Replacements in a nanobody directed at a glutathione S-transferase

The nanobody covers a largely helical surface on a glutathione S-transferase from Pseudomonadota. Neighbouring phenylalanines lie where a helix gives way to a loop, and further helices add aliphatic side chains, serines and lysines. All structures and effects on binding described here are estimates from structure prediction, and none is measured.

Target: MREIVTFLELYLELTVRELYPEAFFGGKVSDNVKERQLKLLTRYIPAFARLAKFSPYIAGDTFTLADCAAAVHLPLVSSCTKIIYGKDLLADLPVKDYLKTLSERPSVQKVNADRKANTELMLSRNK

Starting nanobody: EVQLVESGGGVVQPGGSLRLSCVASRIEIFFEPMAWYRQTPGNQRDWLATILTFGSPGYADSVKGRFTVSRDNAKNTVYLQMNSLRPEDTALYYCRDLDNDYWGQGTLVTVSS

Predicted starting complex, target first:
């Protein structure tokens, strides 16, 4: 499970983060960066698919901290790749159904609430 | 067919506040990055704010600190809280589903004395 968290953060999220300005925040990203990140994701997503179980949780039959990390990062990878490349590079994995199942758990709802509150605190400090 | 319907626009004095709503139908917005844009006549739509699947919002510099985007997944609704409104905020306001490139029809906000 620590391997899955590391992979989500260092291989998936870090790679797509370079695309966020154009995908989500009204900016532009160079075609060079888009091409480079696509090549990386084409290698990384199949590797992630071999680590992830989705049975029904990311590491197996038990909910773990890896599911909390997946709940944060997988939606961003899915949306970002769909917006930038015209297709969701996670589409062959059962990510959408998995995230729906997770969203009903109190621990996932708390992570979302804590992230939202921290973002609001950071914004208020910058006023 | 997927629909996004904005509401909450109106006429308000400078310094006032409005809260816009965007209700989605035939799509669950829980998994969707949602954004607000605005448009004045003759201009392109300007990006204002984006809220990501788990509530990590971002803002254009022109509205940062004054506007707050939020969502209520149970109501399938995205909100834009607009405070300290200025005459230059007068525009047609749209919500957008970034994944699928769906747009609402817009709601008009007029800031004038």
């Amino acid at each position: 499970m620590r391997e899955i968290v590391t992979f989500l953060e260092l291989y998936l999220e870090l790679t797509v983060r370079e695309l966020y300005p154009e995908a989500f925040f009204g900016g532009k990203v160079s075609d060079n960066v888009k091409e480079r990140q696509l090549k990386l994701l084409t290698r990384y997503i199949p590797a992630f698919a071999r680590l992830a179980k989705f049975s029904p949780y990311i590491a197996g039959d038990t909910f773990t901290l890896a599911d909390c990390a997946a709940a944060v990062h997988l939606p961003l990878v899915s949306s970002c790749t769909k917006i930038i490349y015209g297709k969701d590079l996670l589409a062959d994995l059962p990510v959408k159904d998995y995230l729906k199942t997770l969203s009903e758990r109190p621990s996932v709802q708390k992570v979302n609430a804590d992230r939202k509150a921290n973002t609001e605190l950071m914004l208020s400090r910058n006023k | 067919e997927v629909q996004l319907v904005e509401s909450g626009g109106g006429v308000v004095q400078p310094g006032g506040s409005l809260r816009l709503s965007c209700v989605a139908s035939r799509i669950e917005i829980f998994f969707e990055p949602m954004a607000w844009y605005r448009q004045t006549p003759g201009n392109q739509r300007d990006w204002l704010a984006t809220i990501l699947t788990f509530g990590s919002p971002g803002y254009a510099d022109s509205v940062k600190g004054r506007f707050t985007v939020s969502r209520d997944n149970a109501k399938n609704t995205v909100y834009l809280q607009m405070n300290s409104l200025r005459p230059e905020d007068t525009a047609l306001y749209y919500c957008r589903d970034l994944d699928n490139d769906y747009w609402g029809q817009g709601t008009l906000v007029t800031v004038s004395s």

Residues are numbered sequentially along each chain, without an antibody numbering scheme. Every replacement is in the binder, and each mutant is made from and compared with the parent, meaning the best design so far.

Mutant 1. L52I/L98I alters binder L52 in CDR2, which packs against target F24 and L76, and binder L98 in CDR3, which also rests on target F24. Once these replacements are made, the binder is predicted to grip the target far more loosely than the parent does. No reliable pose emerges, so new contacts cannot be assigned. Branching closer to the backbone may spoil the fit around target F24, although either replacement could be responsible.

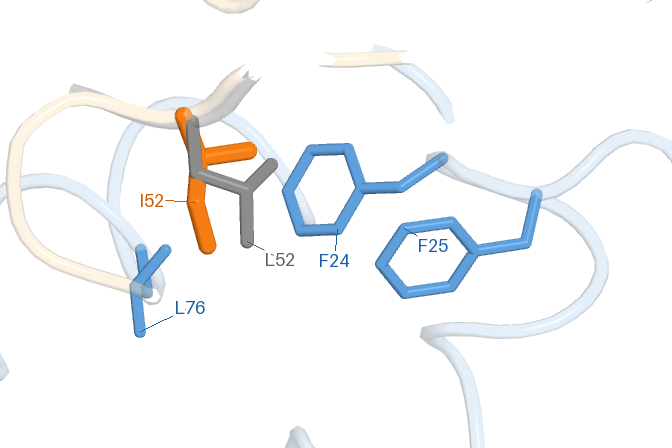
L52I, overlaid on the parent's pose near target F24, F25 and L76, with the old side chain in gray, the new one in orange and target residues in blue. Dashes in these pictures mark polar contacts in a single prediction; the text counts only contacts that most of the models share.

Mutant 2. T53I replaces a CDR2 threonine that lies against target P75. The computed verdict is a roughly equivalent binder, and the parent stays. Isoleucine still meets target P75, while the pose shifts. The threonine hydroxyl appears dispensable here, and the added hydrocarbon brings no evident benefit.

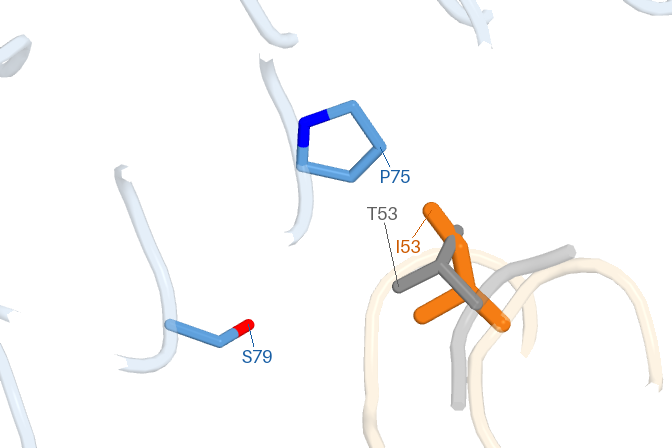
T53I with target P75 and S79.

Mutant 3. F30Y adds a hydroxyl to a CDR1 ring that packs against target S103. Judged against the parent, it confers greatly improved predicted binding, and this mutant becomes the parent. Tyrosine keeps the same partner and shows no new hydrogen bond, so the contacts do not explain the gain. A ring with a polar tip may simply suit the surroundings of a serine better.

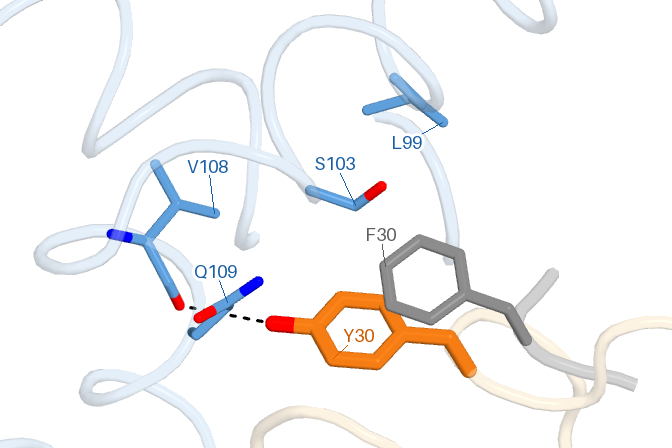
F30Y with target L99, S103, V108 and Q109.

Mutant 4. P33I replaces the CDR1 proline that sits against target F24 and S79. Due to this replacement, the modelled interaction is undermined, and the parent is kept. Isoleucine reaches both residues, but binder D99 no longer packs against target S79. The compact, rigid proline probably shapes CDR1 in a way that leaves room for the neighbouring CDR3 contact.

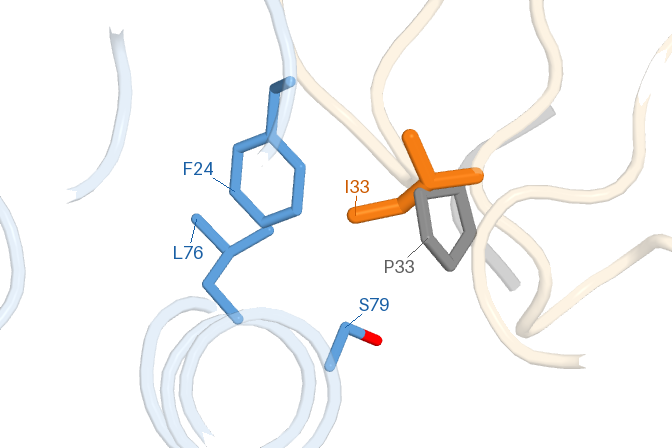
P33I with target F24, L76 and S79.

Mutant 5. T53R changes a CDR2 threonine that has no consistent target contact in the current parent. With it in place, the binder is expected to hold the target more loosely, so it is set aside. Arginine packs against target P75, but the pose moves and binder F31 loses its contact with target L99. A long, charged side chain seems harder to accommodate here than isoleucine, and it finds no salt bridge in return.

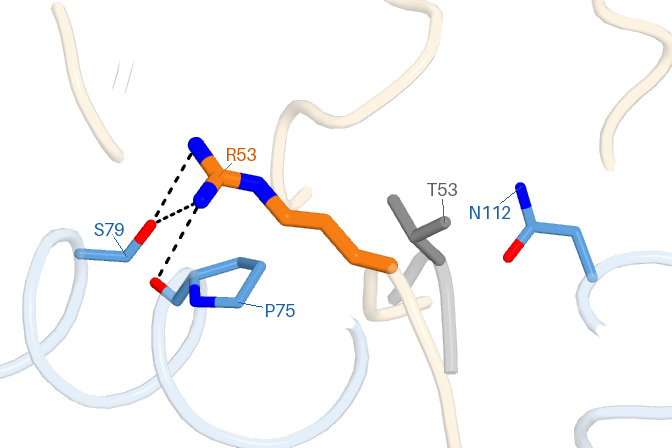
T53R with target P75, S79 and N112.

Mutant 6. F31L/G58R alters binder F31 in CDR1, which packs against target P75, L99 and S103, and binder G58 in CDR2, which only grazes target F25. The predicted verdict is a severely impaired binder, and neither replacement is kept. Leucine merely brushes target S79, K96 and L99, while arginine presses against target F25. The pose shifts, and binder F54 loses target V72. Both the missing ring and the added bulk could contribute, and this mutant cannot separate them.

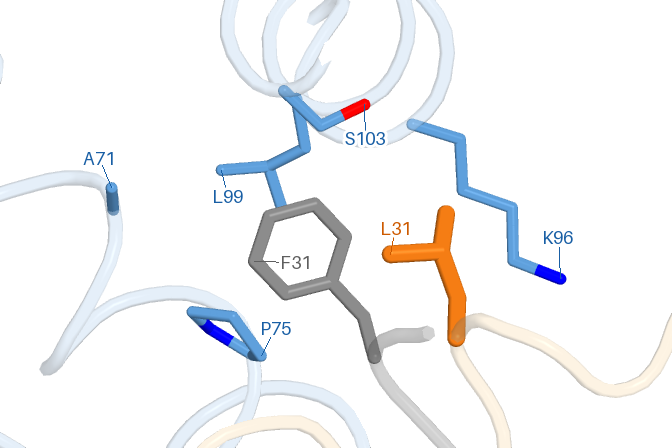
F31L with target A71, P75, K96, L99 and S103.

Mutant 7. G58W replaces the same CDR2 glycine, which is in marginal contact with target F25. Relative to the parent, it confers greatly diminished predicted binding and is dropped. Tryptophan packs against target F25, but binder F54 again loses target V72. A side chain here may disturb how CDR2 sits, at a cost that the aromatic contact does not repay.

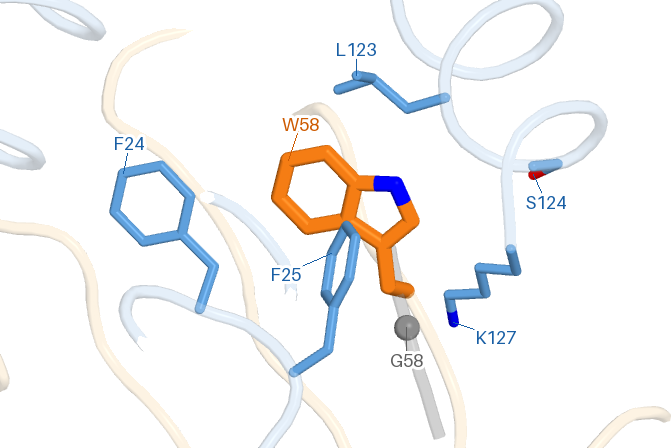
G58W with target F24, F25, L123, S124 and K127.

Mutant 8. L52M changes only the CDR2 leucine that rests on target F24 and L76. As a result, the computed interaction is badly undermined, and the parent stays. Methionine has the same partners, so the contacts alone do not account for the loss. Together with mutant 1, this suggests that the site depends on the shape of leucine, which a more flexible hydrophobic chain does not reproduce.

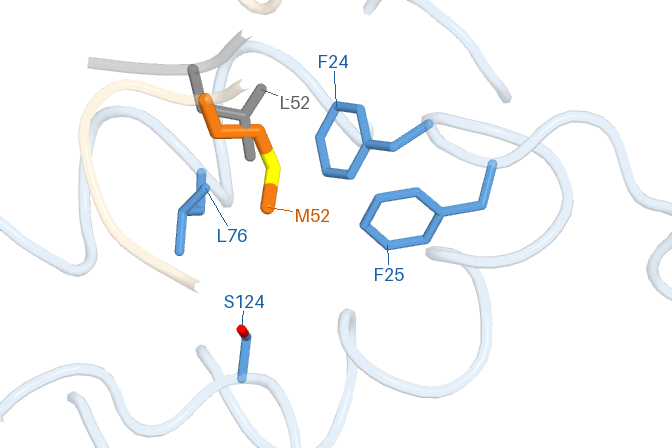
L52M with target F24, F25, L76 and S124.

Mutant 9. F31V replaces the CDR1 ring that spans target P75, L99 and S103. Once it is made, the binder is predicted to grip much more loosely than the parent, which is retained. Valine makes no lasting contact with the target. As with leucine in mutant 6, a smaller aliphatic side chain apparently cannot cover the surface that phenylalanine reaches.

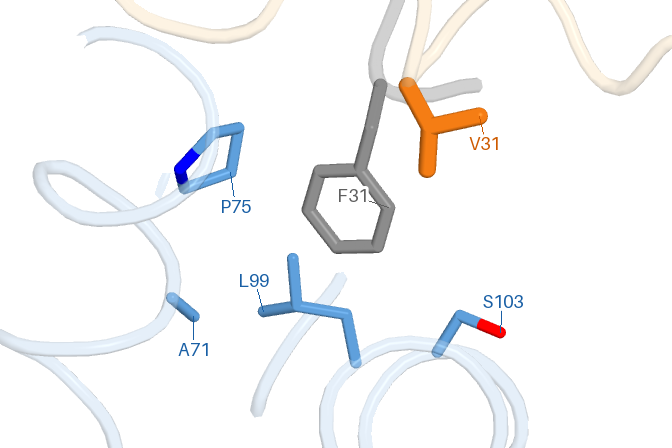
F31V with target A71, P75, L99 and S103.

Mutant 10. F54L replaces a CDR2 ring that packs against target A71, V72 and N112. The modelled verdict is an impaired binder, and the replacement is not kept. Leucine still touches target V72 and N112 but no longer A71. It may occupy the same spot as the ring while filling it less well.

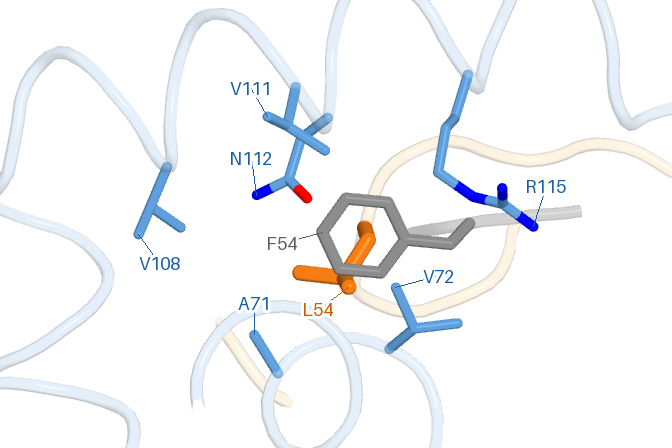
F54L with target A71, V72, V108, V111, N112 and R115.

Mutant 11. E32Y/D101N replaces acidic residues in CDR1 and CDR3, neither of which touches the target consistently. Judged against the parent, the pair confers improved predicted binding, and both join F30Y in the new parent. Binder Y32 only skims target S79 and K96, and binder N101 stays out of contact. Direct contacts therefore explain little. Reduced negative charge or altered loop conformation may matter, and neither replacement can be credited alone.

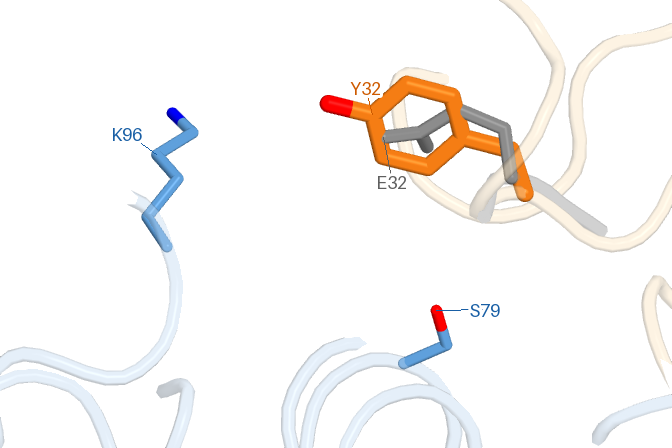
E32Y with target S79 and K96.

Mutant 12. T53V/D99L alters binder T53 in CDR2, now just grazing target K116, and binder D99 in CDR3. The aspartate packs against target S79 and K82, hydrogen-bonds to S79, and holds K82 through a salt bridge and a backbone hydrogen bond. Due to these replacements, the predicted interaction is greatly undermined, and the parent stays. Valine lightly touches target P75 and K116. Leucine packs against target S78 and S79 and makes a backbone hydrogen bond to S79, but it leaves K82. Contacts appear elsewhere, including binder Y30 with target N112 and hydrogen bonds from binder W47 and L98, while binder F31 loses target K100. Loss of the aspartate's polar contacts is a plausible cause, although the valine may share the blame.

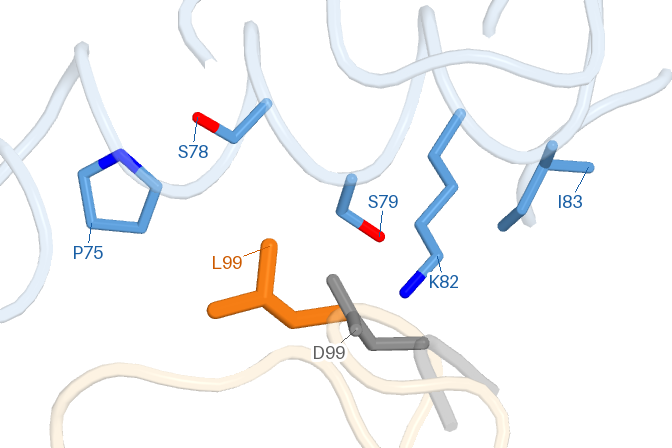
D99L with target P75, S78, S79, K82 and I83.

Mutant 13. F54Y/D99Q changes the CDR2 ring on target A71, V72 and N112 and the CDR3 aspartate bonded to target S79 and K82. With both made, the binder is expected to grip about as tightly as the parent, which is retained. Tyrosine keeps only target V72. Glutamine still packs against target S79 and K82 and hydrogen-bonds to S79, but loses the salt bridge and backbone bond to K82. A neutral polar side chain may suffice here, unless the two replacements offset each other.

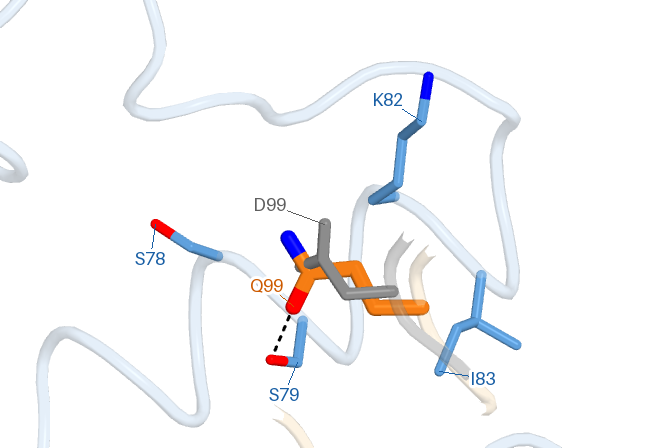
D99Q with target S78, S79, K82 and I83.

Mutant 14. F54N puts a small amide in place of the CDR2 ring that contacts target A71, V72 and N112. The computed verdict is an improved binder, and this mutant becomes the parent. Asparagine gives up those partners and packs against target L76. Binder T53 now rests on target P75, which binder F31 releases. Whereas leucine stays at part of the old site, asparagine may let CDR2 settle differently, so the ring's contacts seem dispensable when the loop can rearrange.

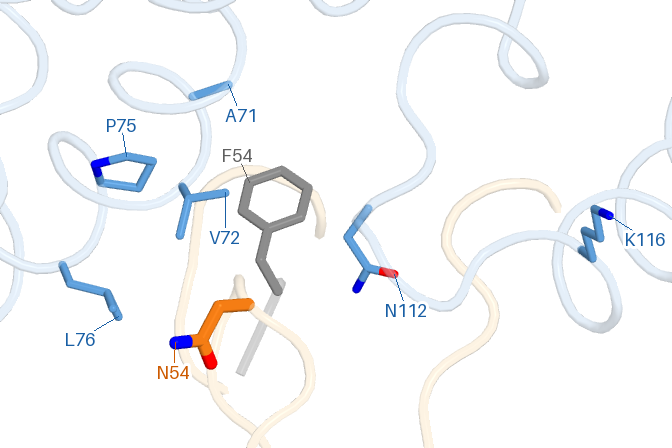
F54N with target A71, V72, P75, L76, N112 and K116.

Mutant 15. D99Y replaces the CDR3 aspartate, which lies against target S79 and K82, with a hydrogen bond to the serine and a salt bridge to the lysine. Compared with the parent, it confers diminished predicted binding and is discarded. The pose shifts, and tyrosine packs against target S78, S79, K82 and K96 and hydrogen-bonds to target D88. This broader contact apparently does not make up for the polar bonds it displaces.

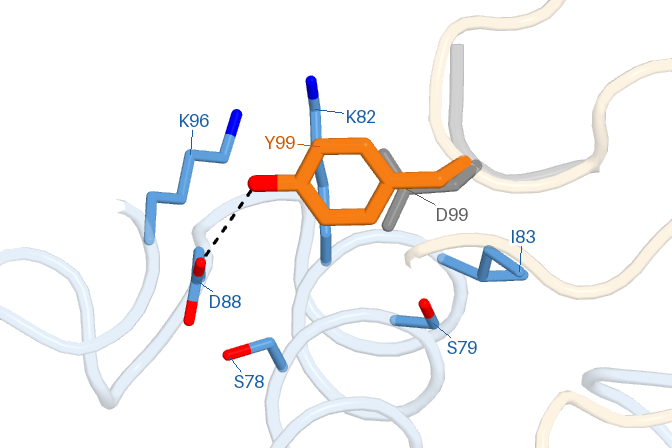
D99Y with target S78, S79, K82, I83, D88 and K96.

Mutant 16. G58W is made in the current parent, where the CDR2 glycine still only brushes target F25. Owing to this replacement, the modelled interaction is severely undermined, and the parent stays. Tryptophan packs against target F25 and K127, and binder K64 comes close to that target lysine. Repulsion between like charges may add to the cost, but the loss in mutant 7 points to a more general difficulty with replacing this glycine.

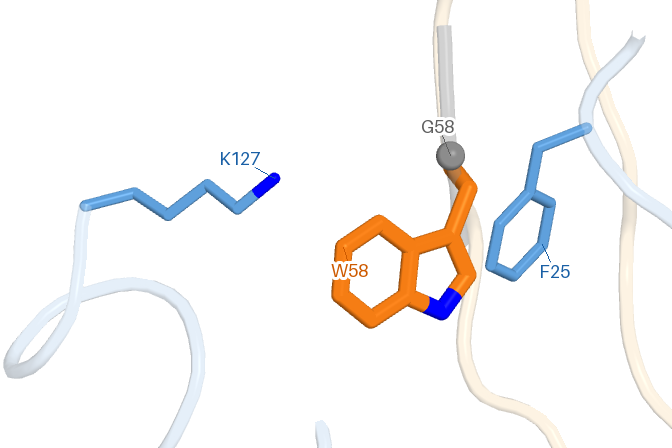
G58W with target F25 and K127.

Mutant 17. G58A adds just a methyl group to the CDR2 glycine beside target F25. Once it is made, the binder is predicted to hold the target far more loosely, and the parent is kept. Alanine packs against target F25. Because small and large side chains fare similarly, the position probably needs either the close approach or the backbone freedom that glycine allows.

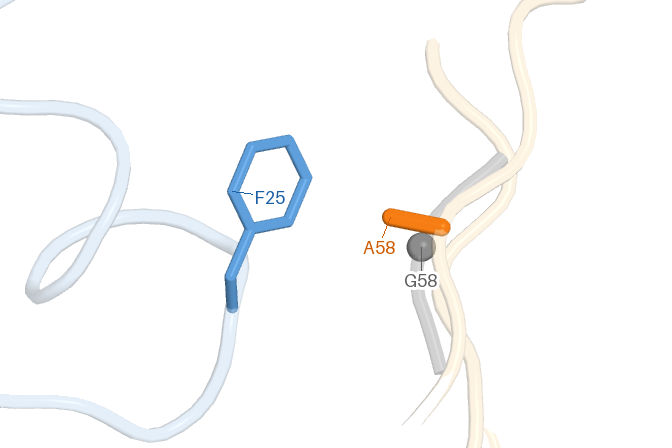
G58A with target F25.

Mutant 18. E28S/D99F alters binder E28 in CDR1, which pairs with target K100 in the starting design but has no stable contact in this parent, and binder D99 in CDR3, bonded to target S79 and K82. The predicted verdict is an impaired binder, and neither replacement is kept. Serine stays clear of the target. Phenylalanine packs against target S79 and K82 without the hydrogen bond or salt bridge. That loss is the likelier cause, given mutant 15, although the serine's effect is not isolated.

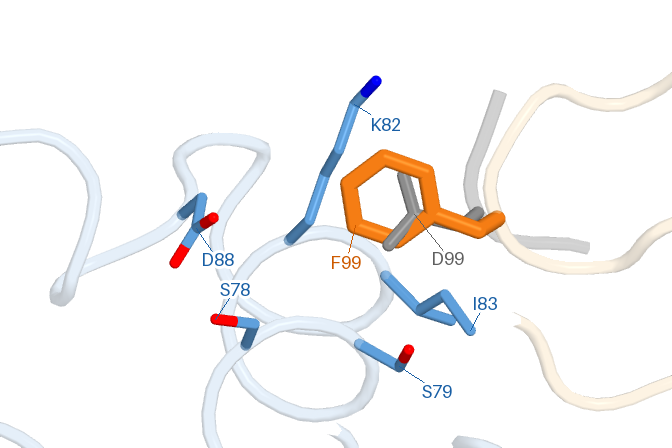
D99F with target S78, S79, K82, I83 and D88.

The best design overall is mutant 14, which carries F30Y/E32Y/F54N/D101N. It is predicted to bind far better than the starting nanobody, and its interface is modelled with confidence.

Final nanobody: EVQLVESGGGVVQPGGSLRLSCVASRIEIYFYPMAWYRQTPGNQRDWLATILTNGSPGYADSVKGRFTVSRDNAKNTVYLQMNSLRPEDTALYYCRDLDNNYWGQGTLVTVSS

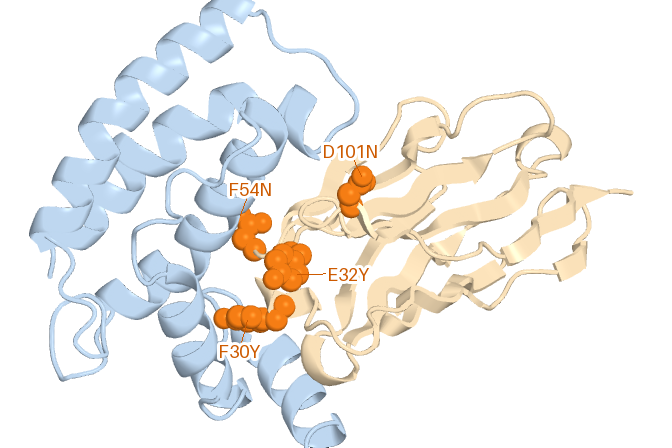
The final complex, with the target in pale blue, the binder in pale orange and the side chains that differ from the start as orange spheres.

The predictions favor a closely fitted, mostly hydrophobic surface around target F24, F25 and L76. Binder P33, W47, T50, L52 and L98 supply it, with T50 also hydrogen-bonding to the backbone of target F24. They favor keeping proline at binder position 33, leucine at 52 and glycine at 58, since even conservative changes at the latter two are costly.

Against target L99, K100 and S103, the predictions favor phenylalanine at binder position 31, with tyrosine at 30 beside the serine. In CDR2 they favor a small asparagine at 54 against target L76, and threonine at 53 against target P75, where isoleucine is also tolerated. Target S79 and K82 appear to want polar partners, provided by binder D99 and N100, and glutamine may serve at binder position 99. Binder Y32 and N101 are favored as a pair, for reasons the contacts leave unclear.

In the binder, the predictions argue against smaller aliphatic side chains at 31, arginine at 53, leucine at 54, any side chain at 58, and aromatic or aliphatic replacements at 99, even when these touch more of the target.